Substitutions in a minibinder against a DUF370 domain-containing protein

The starting design was a 67-residue minibinder that met its target, a DUF370 domain-containing protein, mainly through one strand and one helix. All structures and binding outcomes described here were computed, and none was measured.

Target sequence: MFIHLGGDVIIRSKEIIAILDRDVGDMSVITKDYLKSEKERKKCTVISQDFTKSIVITDEVVYLSPVSSLTLNKRAQAVSELELQLSTEED

Starting design: DNTFVLPGFLVDMKKLRRLAKKYGMEDKFDEFEKVRKKMMASPPSEKTKEEFLELLIEILQAKRENQ

Backbone model:
Amino acid sequence: MFIHLGGDVIIRSKEIIAILDRDVGDMSVITKDYLKSEKERKKCTVISQDFTKSIVITDEVVYLSPVSSLTLNKRAQAVSELELQLSTEED
Amino acid sequence: DNTFVLPGFLVDMKKLRRLAKKYGMEDKFDEFEKVRKKMMASPPSEKTKEEFLELLIEILQAKRENQ
Repeated sequence: MFIHLGGDVIIRSKEIIAILDRDVGDMSVITKDYLKSEKERKKCTVISQDFTKSIVITDEVVYLSPVSSLTLNKRAQAVSELELQLSTEED
Repeated sequence: DNTFVLPGFLVDMKKLRRLAKKYGMEDKFDEFEKVRKKMMASPPSEKTKEEFLELLIEILQAKRENQ
């Protein structure tokens, strides 16, 4: 149910709307403008000043995470699958 | 089923649909779903990736307009 985004930041997987690779975000002007606007509105949390590999969009805040989108995608999918398995399966 | 995943992208489709419905953006979500299917069918072009991002951001910005 919880996903570590790097640093001391842990969020619920349910909060996640989208996870984007930084490189994908850098390729689109509309994404750059969106992030700039969210920073101006104080709705953007930078987890690591030196390393951003992914953009995590949630209901309330956008996180700039030092963890790659691939790693976060695996974490998010594994949590969802485990929740389903635990509800229907035993060891 | 509820989540769309490609290298560099993860989107909770159920949440995005709910946001789109809440803010009157269902037409944009329908377009987004068509682009998503294109991305699943073959490696996406740069144009298709941009369409995907633009539609995603438009829906997210509708939420912001109501703050």

The binder's second strand and the loop before it paired with a target strand, with backbone hydrogen bonds from binder Gly8, Leu10 and Asp12 to target Asp21, Ile19 and Ile17, respectively. On the binder's third helix, Leu53, Ile57 and Leu60 covered a hydrophobic surface formed by target Ile17, Leu20, Val24, Ile30, Tyr34 and Ile57. Salt bridges joined binder Lys15 to target Asp59 and binder Arg64 to target Glu38. This was the first working design, and each binder substitution was judged against the working design of the time.

Glu54Asp, in the third helix, was predicted to be tolerated. The shorter acid stayed against target Ile30 and added a hydrogen bond to target Ser28, while binder Leu53 and Ile57 reached target Thr31. Binder Gln67 lost its hydrogen bond to target Arg41. With no net gain, the substitution was set aside.

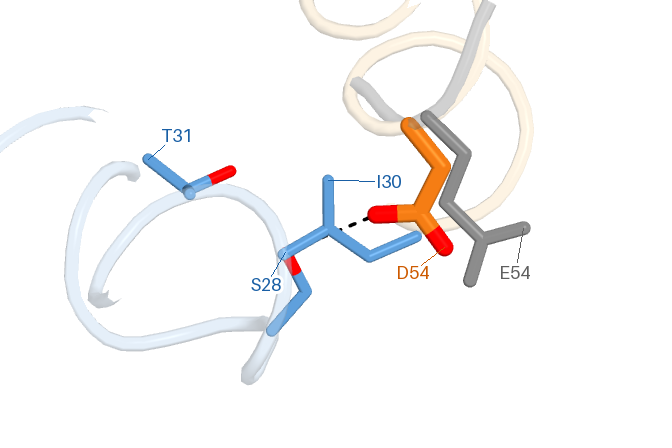
Glu54Asp beside target Ser28, Ile30 and Thr31, with the old side chain in gray, the new one in orange and target residues in blue. Dashes in these pictures mark polar contacts in a single prediction; a bond that most other predictions lack is treated as absent in the text.

Leu60Trp lowered predicted affinity and was not kept. The leucine, on the third helix, lay against target Ile17, Tyr34 and Ile57. Tryptophan retained these partners and extended to target Thr58 and Asp59, while the bond from binder Gln67 to target Arg41 was lost. The indole may have been too bulky to sit comfortably, despite touching more of the target.

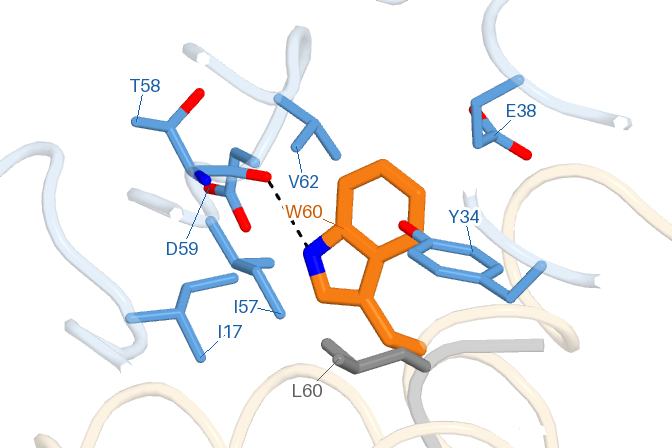
Leu60Trp among target Ile17, Tyr34, Ile57, Thr58 and Asp59.

Leu6Thr, in the first strand, left predicted affinity about the same and was not adopted. Both side chains only grazed target Asn73, so a smaller, more polar residue had little interface contact to disturb.

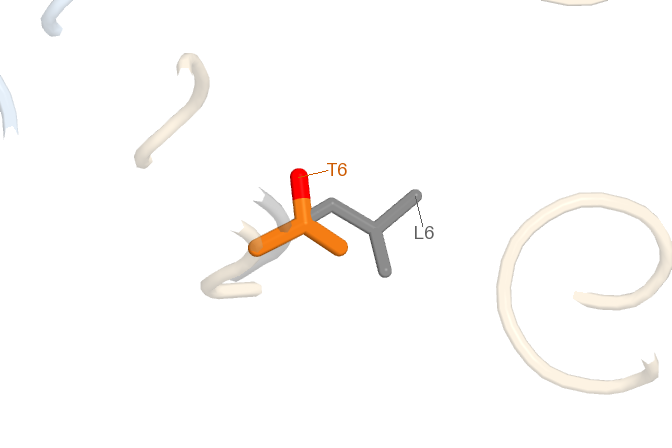
Leu6Thr, with no target residue near enough to be drawn.

Leu19Ile was predicted to be advantageous and entered the working design. Leucine at this first-helix position scarcely reached target Ile17, whereas isoleucine rested against it. Moving the side-chain branch closer to the backbone probably improved the hydrophobic fit, and the gain came despite loss of the hydrogen bond between binder Gln67 and target Arg41.

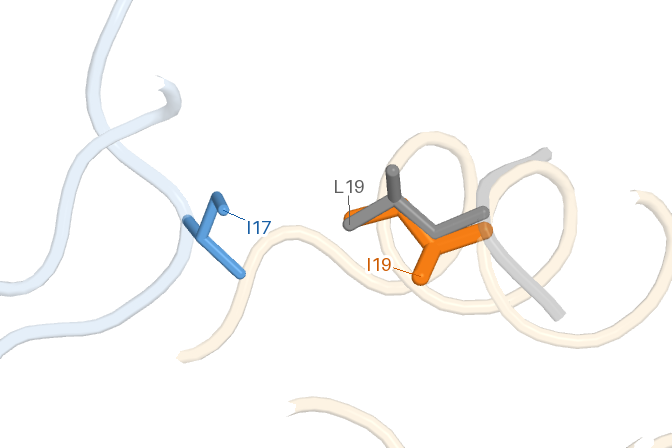
Leu19Ile next to target Ile17.

Leu56Tyr gave a far poorer predicted binder and was rejected. The leucine, in the third helix, made only marginal contact with Ala18 and Leu20 of the target strand. With tyrosine, the complex could not be modelled reliably, so there were no new contacts to compare. One possibility is that a large ring with a polar hydroxyl could not fit where helix and strand met.

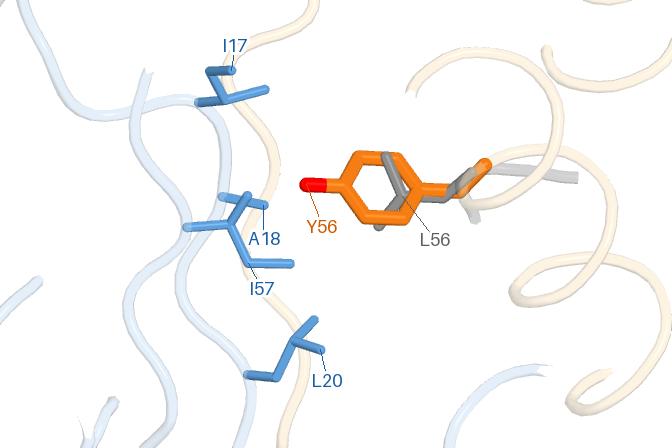
Leu56Tyr with target Ile17, Ala18, Leu20 and Ile57.

Predicted affinity increased with Glu54Asp/Gln61Ile, and both third-helix substitutions were carried forward. Binder Asp54 again gained a hydrogen bond to target Ser28 while staying against Ile30. Binder Gln61 had by then touched target Ile30 and Tyr34, and isoleucine contacted only Tyr34, whose ring may suit a nonpolar neighbor. The earlier neutral result for Glu54Asp suggests a role for Ile61, but that result came from a different background and Gln61Ile was never tested alone.

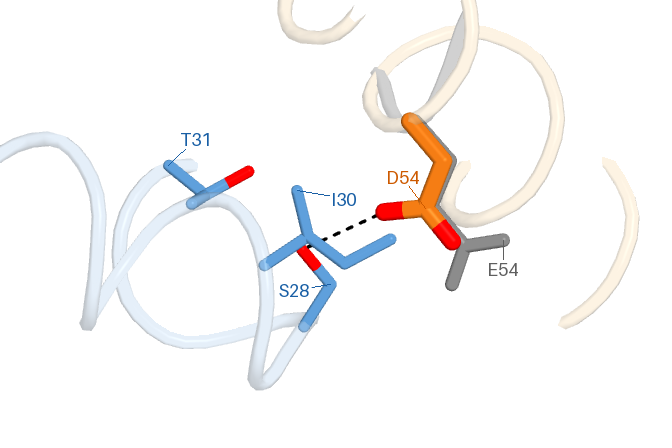
The Glu54Asp substitution of this pair, near target Ser28, Ile30 and Thr31.

Glu50Ile made no appreciable difference to predicted affinity and was left out. Glutamate at this third-helix position touched target Met27 and Ser28, and isoleucine touched only Met27. Elsewhere, binder Glu46 and Leu53 gained contacts with target Met27 and Ser28, respectively, and the backbone of binder Phe9 bonded to target Asn73, all without net benefit.

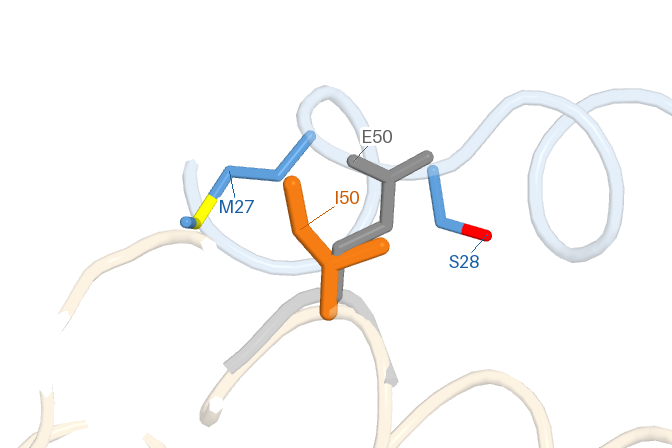
Glu50Ile beside target Met27 and Ser28.

Glu58Lys was predicted to be tolerated, and the working design stayed as it was. Either residue lay at the fringe of target Ile30, which suggests that this third-helix position was too peripheral for a charge reversal to matter.

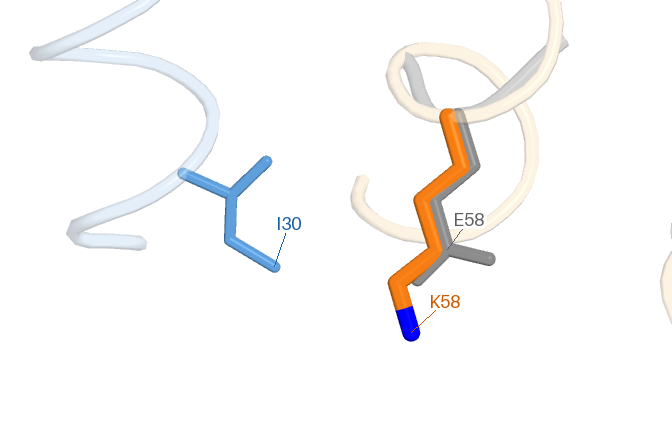
Glu58Lys near target Ile30.

With Phe9Met, in the second strand, predicted affinity held steady. Phenylalanine lay against target Val24, and methionine met target Leu20 instead. Packing was lost between binder Leu10 and target Ile19, and between binder Lys49 and target Met27. One hydrophobic contact apparently stood in for another, and Phe9 was retained.

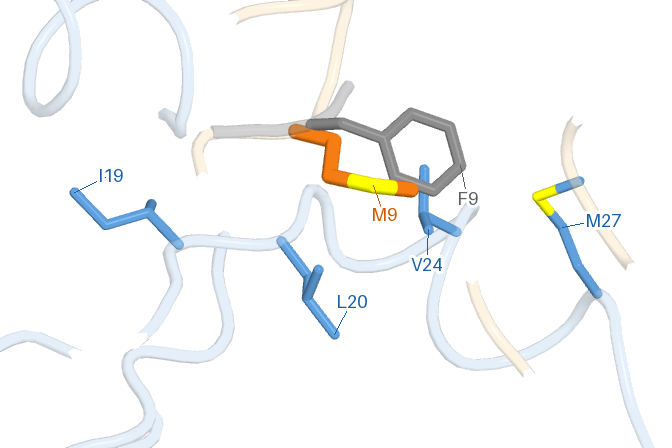
Phe9Met among target Ile19, Leu20, Val24 and Met27.

Val5Tyr produced a comparable predicted binder and was not taken up. In the working design, this first-strand valine only brushed Asn73 and Gln77 on a target helix. Tyrosine made fuller contact with Asn73, but covering this polar residue seemed to add little.

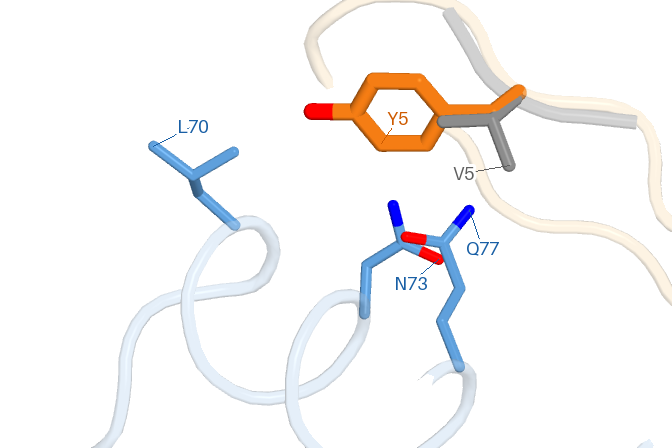
Val5Tyr facing target Leu70, Asn73 and Gln77.

Leu53Val was predicted to be tolerated but offered no advantage, so leucine remained. It spanned target Leu20, Val24 and Thr31 from the third helix, whereas the shorter valine reached only Val24. Binder Leu56 came against target Leu20 and the backbone of binder Phe9 bonded to target Asn73, which may have compensated.

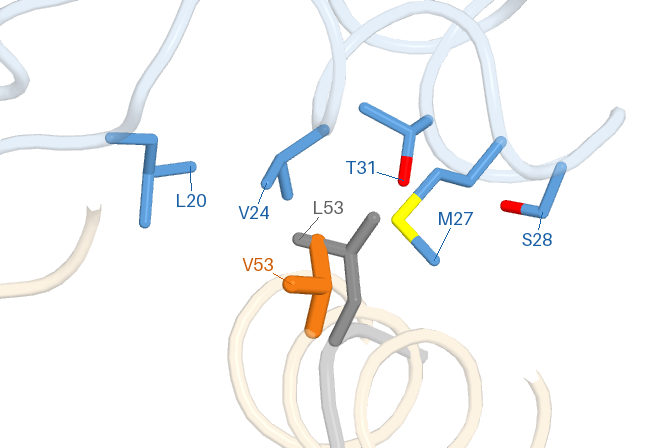
Leu53Val with target Leu20, Val24, Met27, Ser28 and Thr31.

Leu10Tyr left predicted affinity essentially unchanged and was not kept. Tyrosine preserved the leucine's backbone pairing with target Ile19 and its contacts with Ile19 and Asn73, and added target Ile16 and Ala76. The backbone pairing, common to both residues, may have mattered more than side-chain reach.

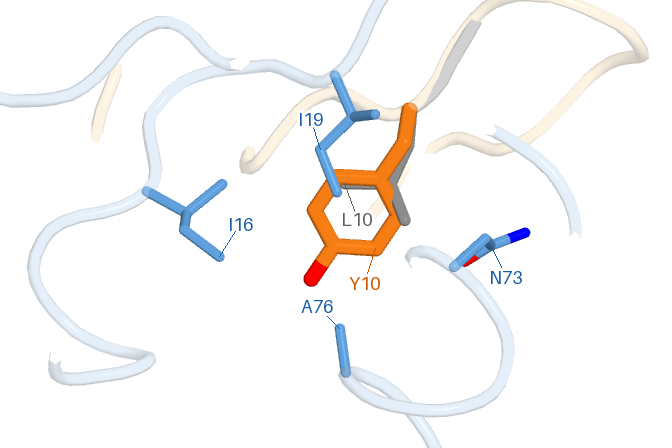
Leu10Tyr among target Ile16, Ile19, Asn73 and Ala76.

Thr3Tyr yielded a better predicted binder, which became the working design. The first-strand threonine had no consistent target contact, while tyrosine lay against Ala76 and Ser80 on a target helix. These small residues plausibly left room for a ring to settle and extend the interface. Binder Phe9 also gained its backbone hydrogen bond to target Asn73, and binder Leu53 reached target Met27.

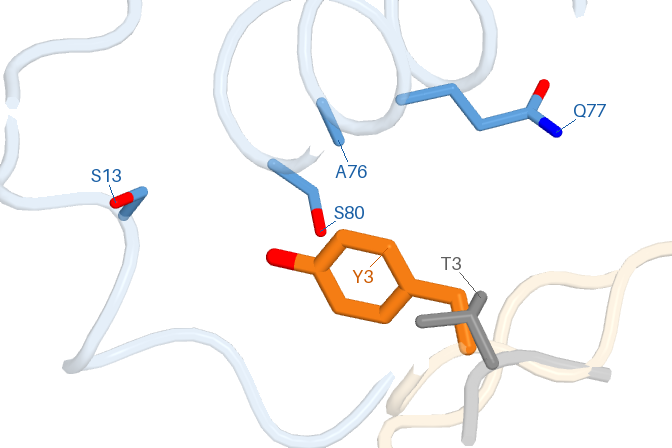
Thr3Tyr beside target Ser13, Ala76, Gln77 and Ser80.

Phe9Tyr/Leu60Val was predicted to be neutral, and neither substitution was carried forward. Binder Tyr9 kept the phenylalanine's contact with target Val24 and its backbone bond to Asn73. Binder Val60 held target Tyr34 and Ile57 but fell short of Ile17. Binder Leu56 gained contact with target Ala18, while binder Glu50 and Leu53 lost target Met27. The two substitutions could each have been harmless or could have offset one another.

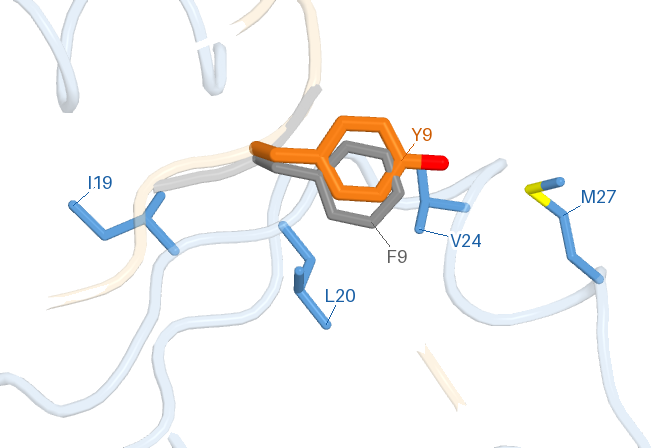
The Phe9Tyr substitution of this pair, near target Ile19, Leu20, Val24 and Met27.

Predicted affinity was about the same with Leu60Ile, and leucine stayed. Isoleucine contacted the same target residues, Ile17, Tyr34 and Ile57, although binder Leu53 lost touch with target Met27. Taken with the valine and tryptophan results, this suggested a site suited to aliphatic side chains of modest size.

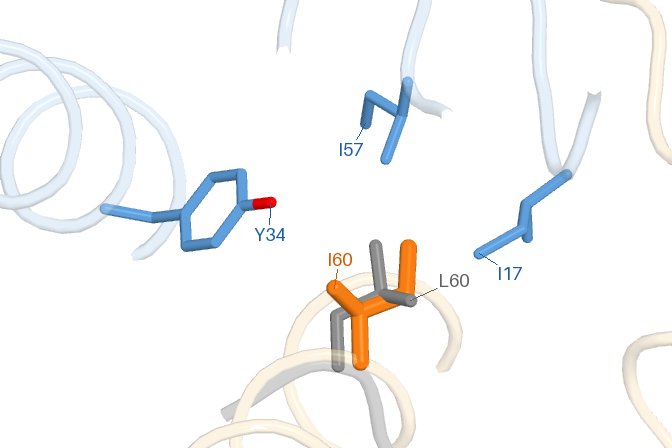
Leu60Ile against target Ile17, Tyr34 and Ile57.

Asp1Ser raised predicted affinity and was adopted. Both residues, at the binder's amino terminus, made only glancing contact with target Ser80. The substitution removed a negative charge, but the contacts did not explain the gain.

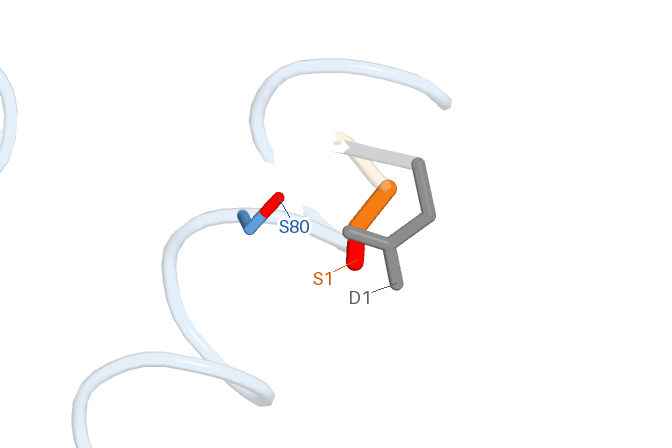
Asp1Ser near target Ser80.

Arg64Gln, late in the third helix, was predicted to be tolerated and did not displace the working design. Arginine formed a hydrogen bond with target Ser37 and a salt bridge with Glu38, but also lay against the like-charged target Arg41. Glutamine hydrogen-bonded to Ser37 and Glu38 and touched Tyr34, Glu38 and Arg41, while binder Lys49 lost contact with target Met27. Relief of charge repulsion may have balanced the loss of the salt bridge.

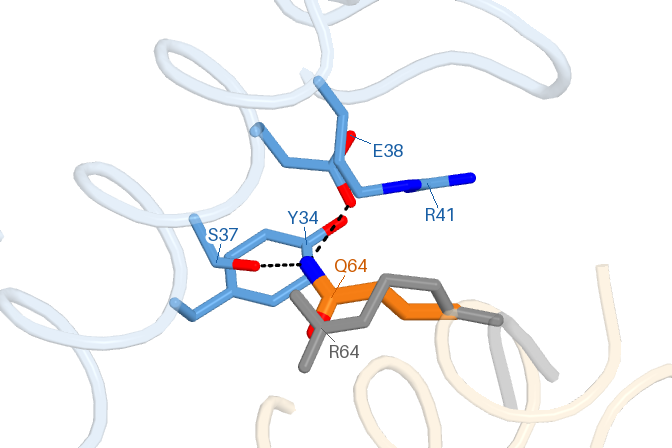
Arg64Gln among target Tyr34, Ser37, Glu38 and Arg41.

The best design overall carried Asp1Ser/Thr3Tyr/Leu19Ile/Glu54Asp/Gln61Ile. It was a far better predicted binder than the starting design, and its interface was modelled with confidence.

Final design: SNYFVLPGFLVDMKKLRRIAKKYGMEDKFDEFEKVRKKMMASPPSEKTKEEFLDLLIEILIAKRENQ

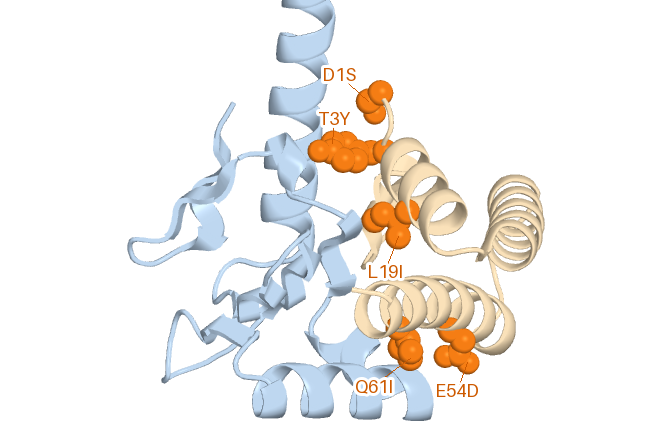
The whole final complex, with the target in pale blue, the binder in pale orange and side chains that differ from the start as orange spheres.

Taken together, the predictions favored a binder that paired its backbone at positions 8, 10 and 12 with the target strand from Ile17 to Asp21, and covered the adjoining hydrophobic surface with aliphatic side chains at positions 53, 57 and 60. They also favored isoleucine at 19 against target Ile17, tyrosine at 3 against target Ala76 and Ser80, and the combination of aspartate at 54 and isoleucine at 61, facing target Ser28 and Tyr34. Serine was preferred to aspartate at position 1, for no evident structural reason. Polar contacts from binder Lys15, Lys63 and Arg64 completed the interface, with glutamine serving about as well at 64.

Binder positions 9 and 10 accepted other large hydrophobic or aromatic residues, and the substitutions tried at 5, 6, 50 and 58 made little difference, so added contact alone did not ensure higher predicted affinity. The changes predicted to be damaging both put a bulky aromatic residue in place of a third-helix leucine: tryptophan at 60 and, much more severely, tyrosine at 56.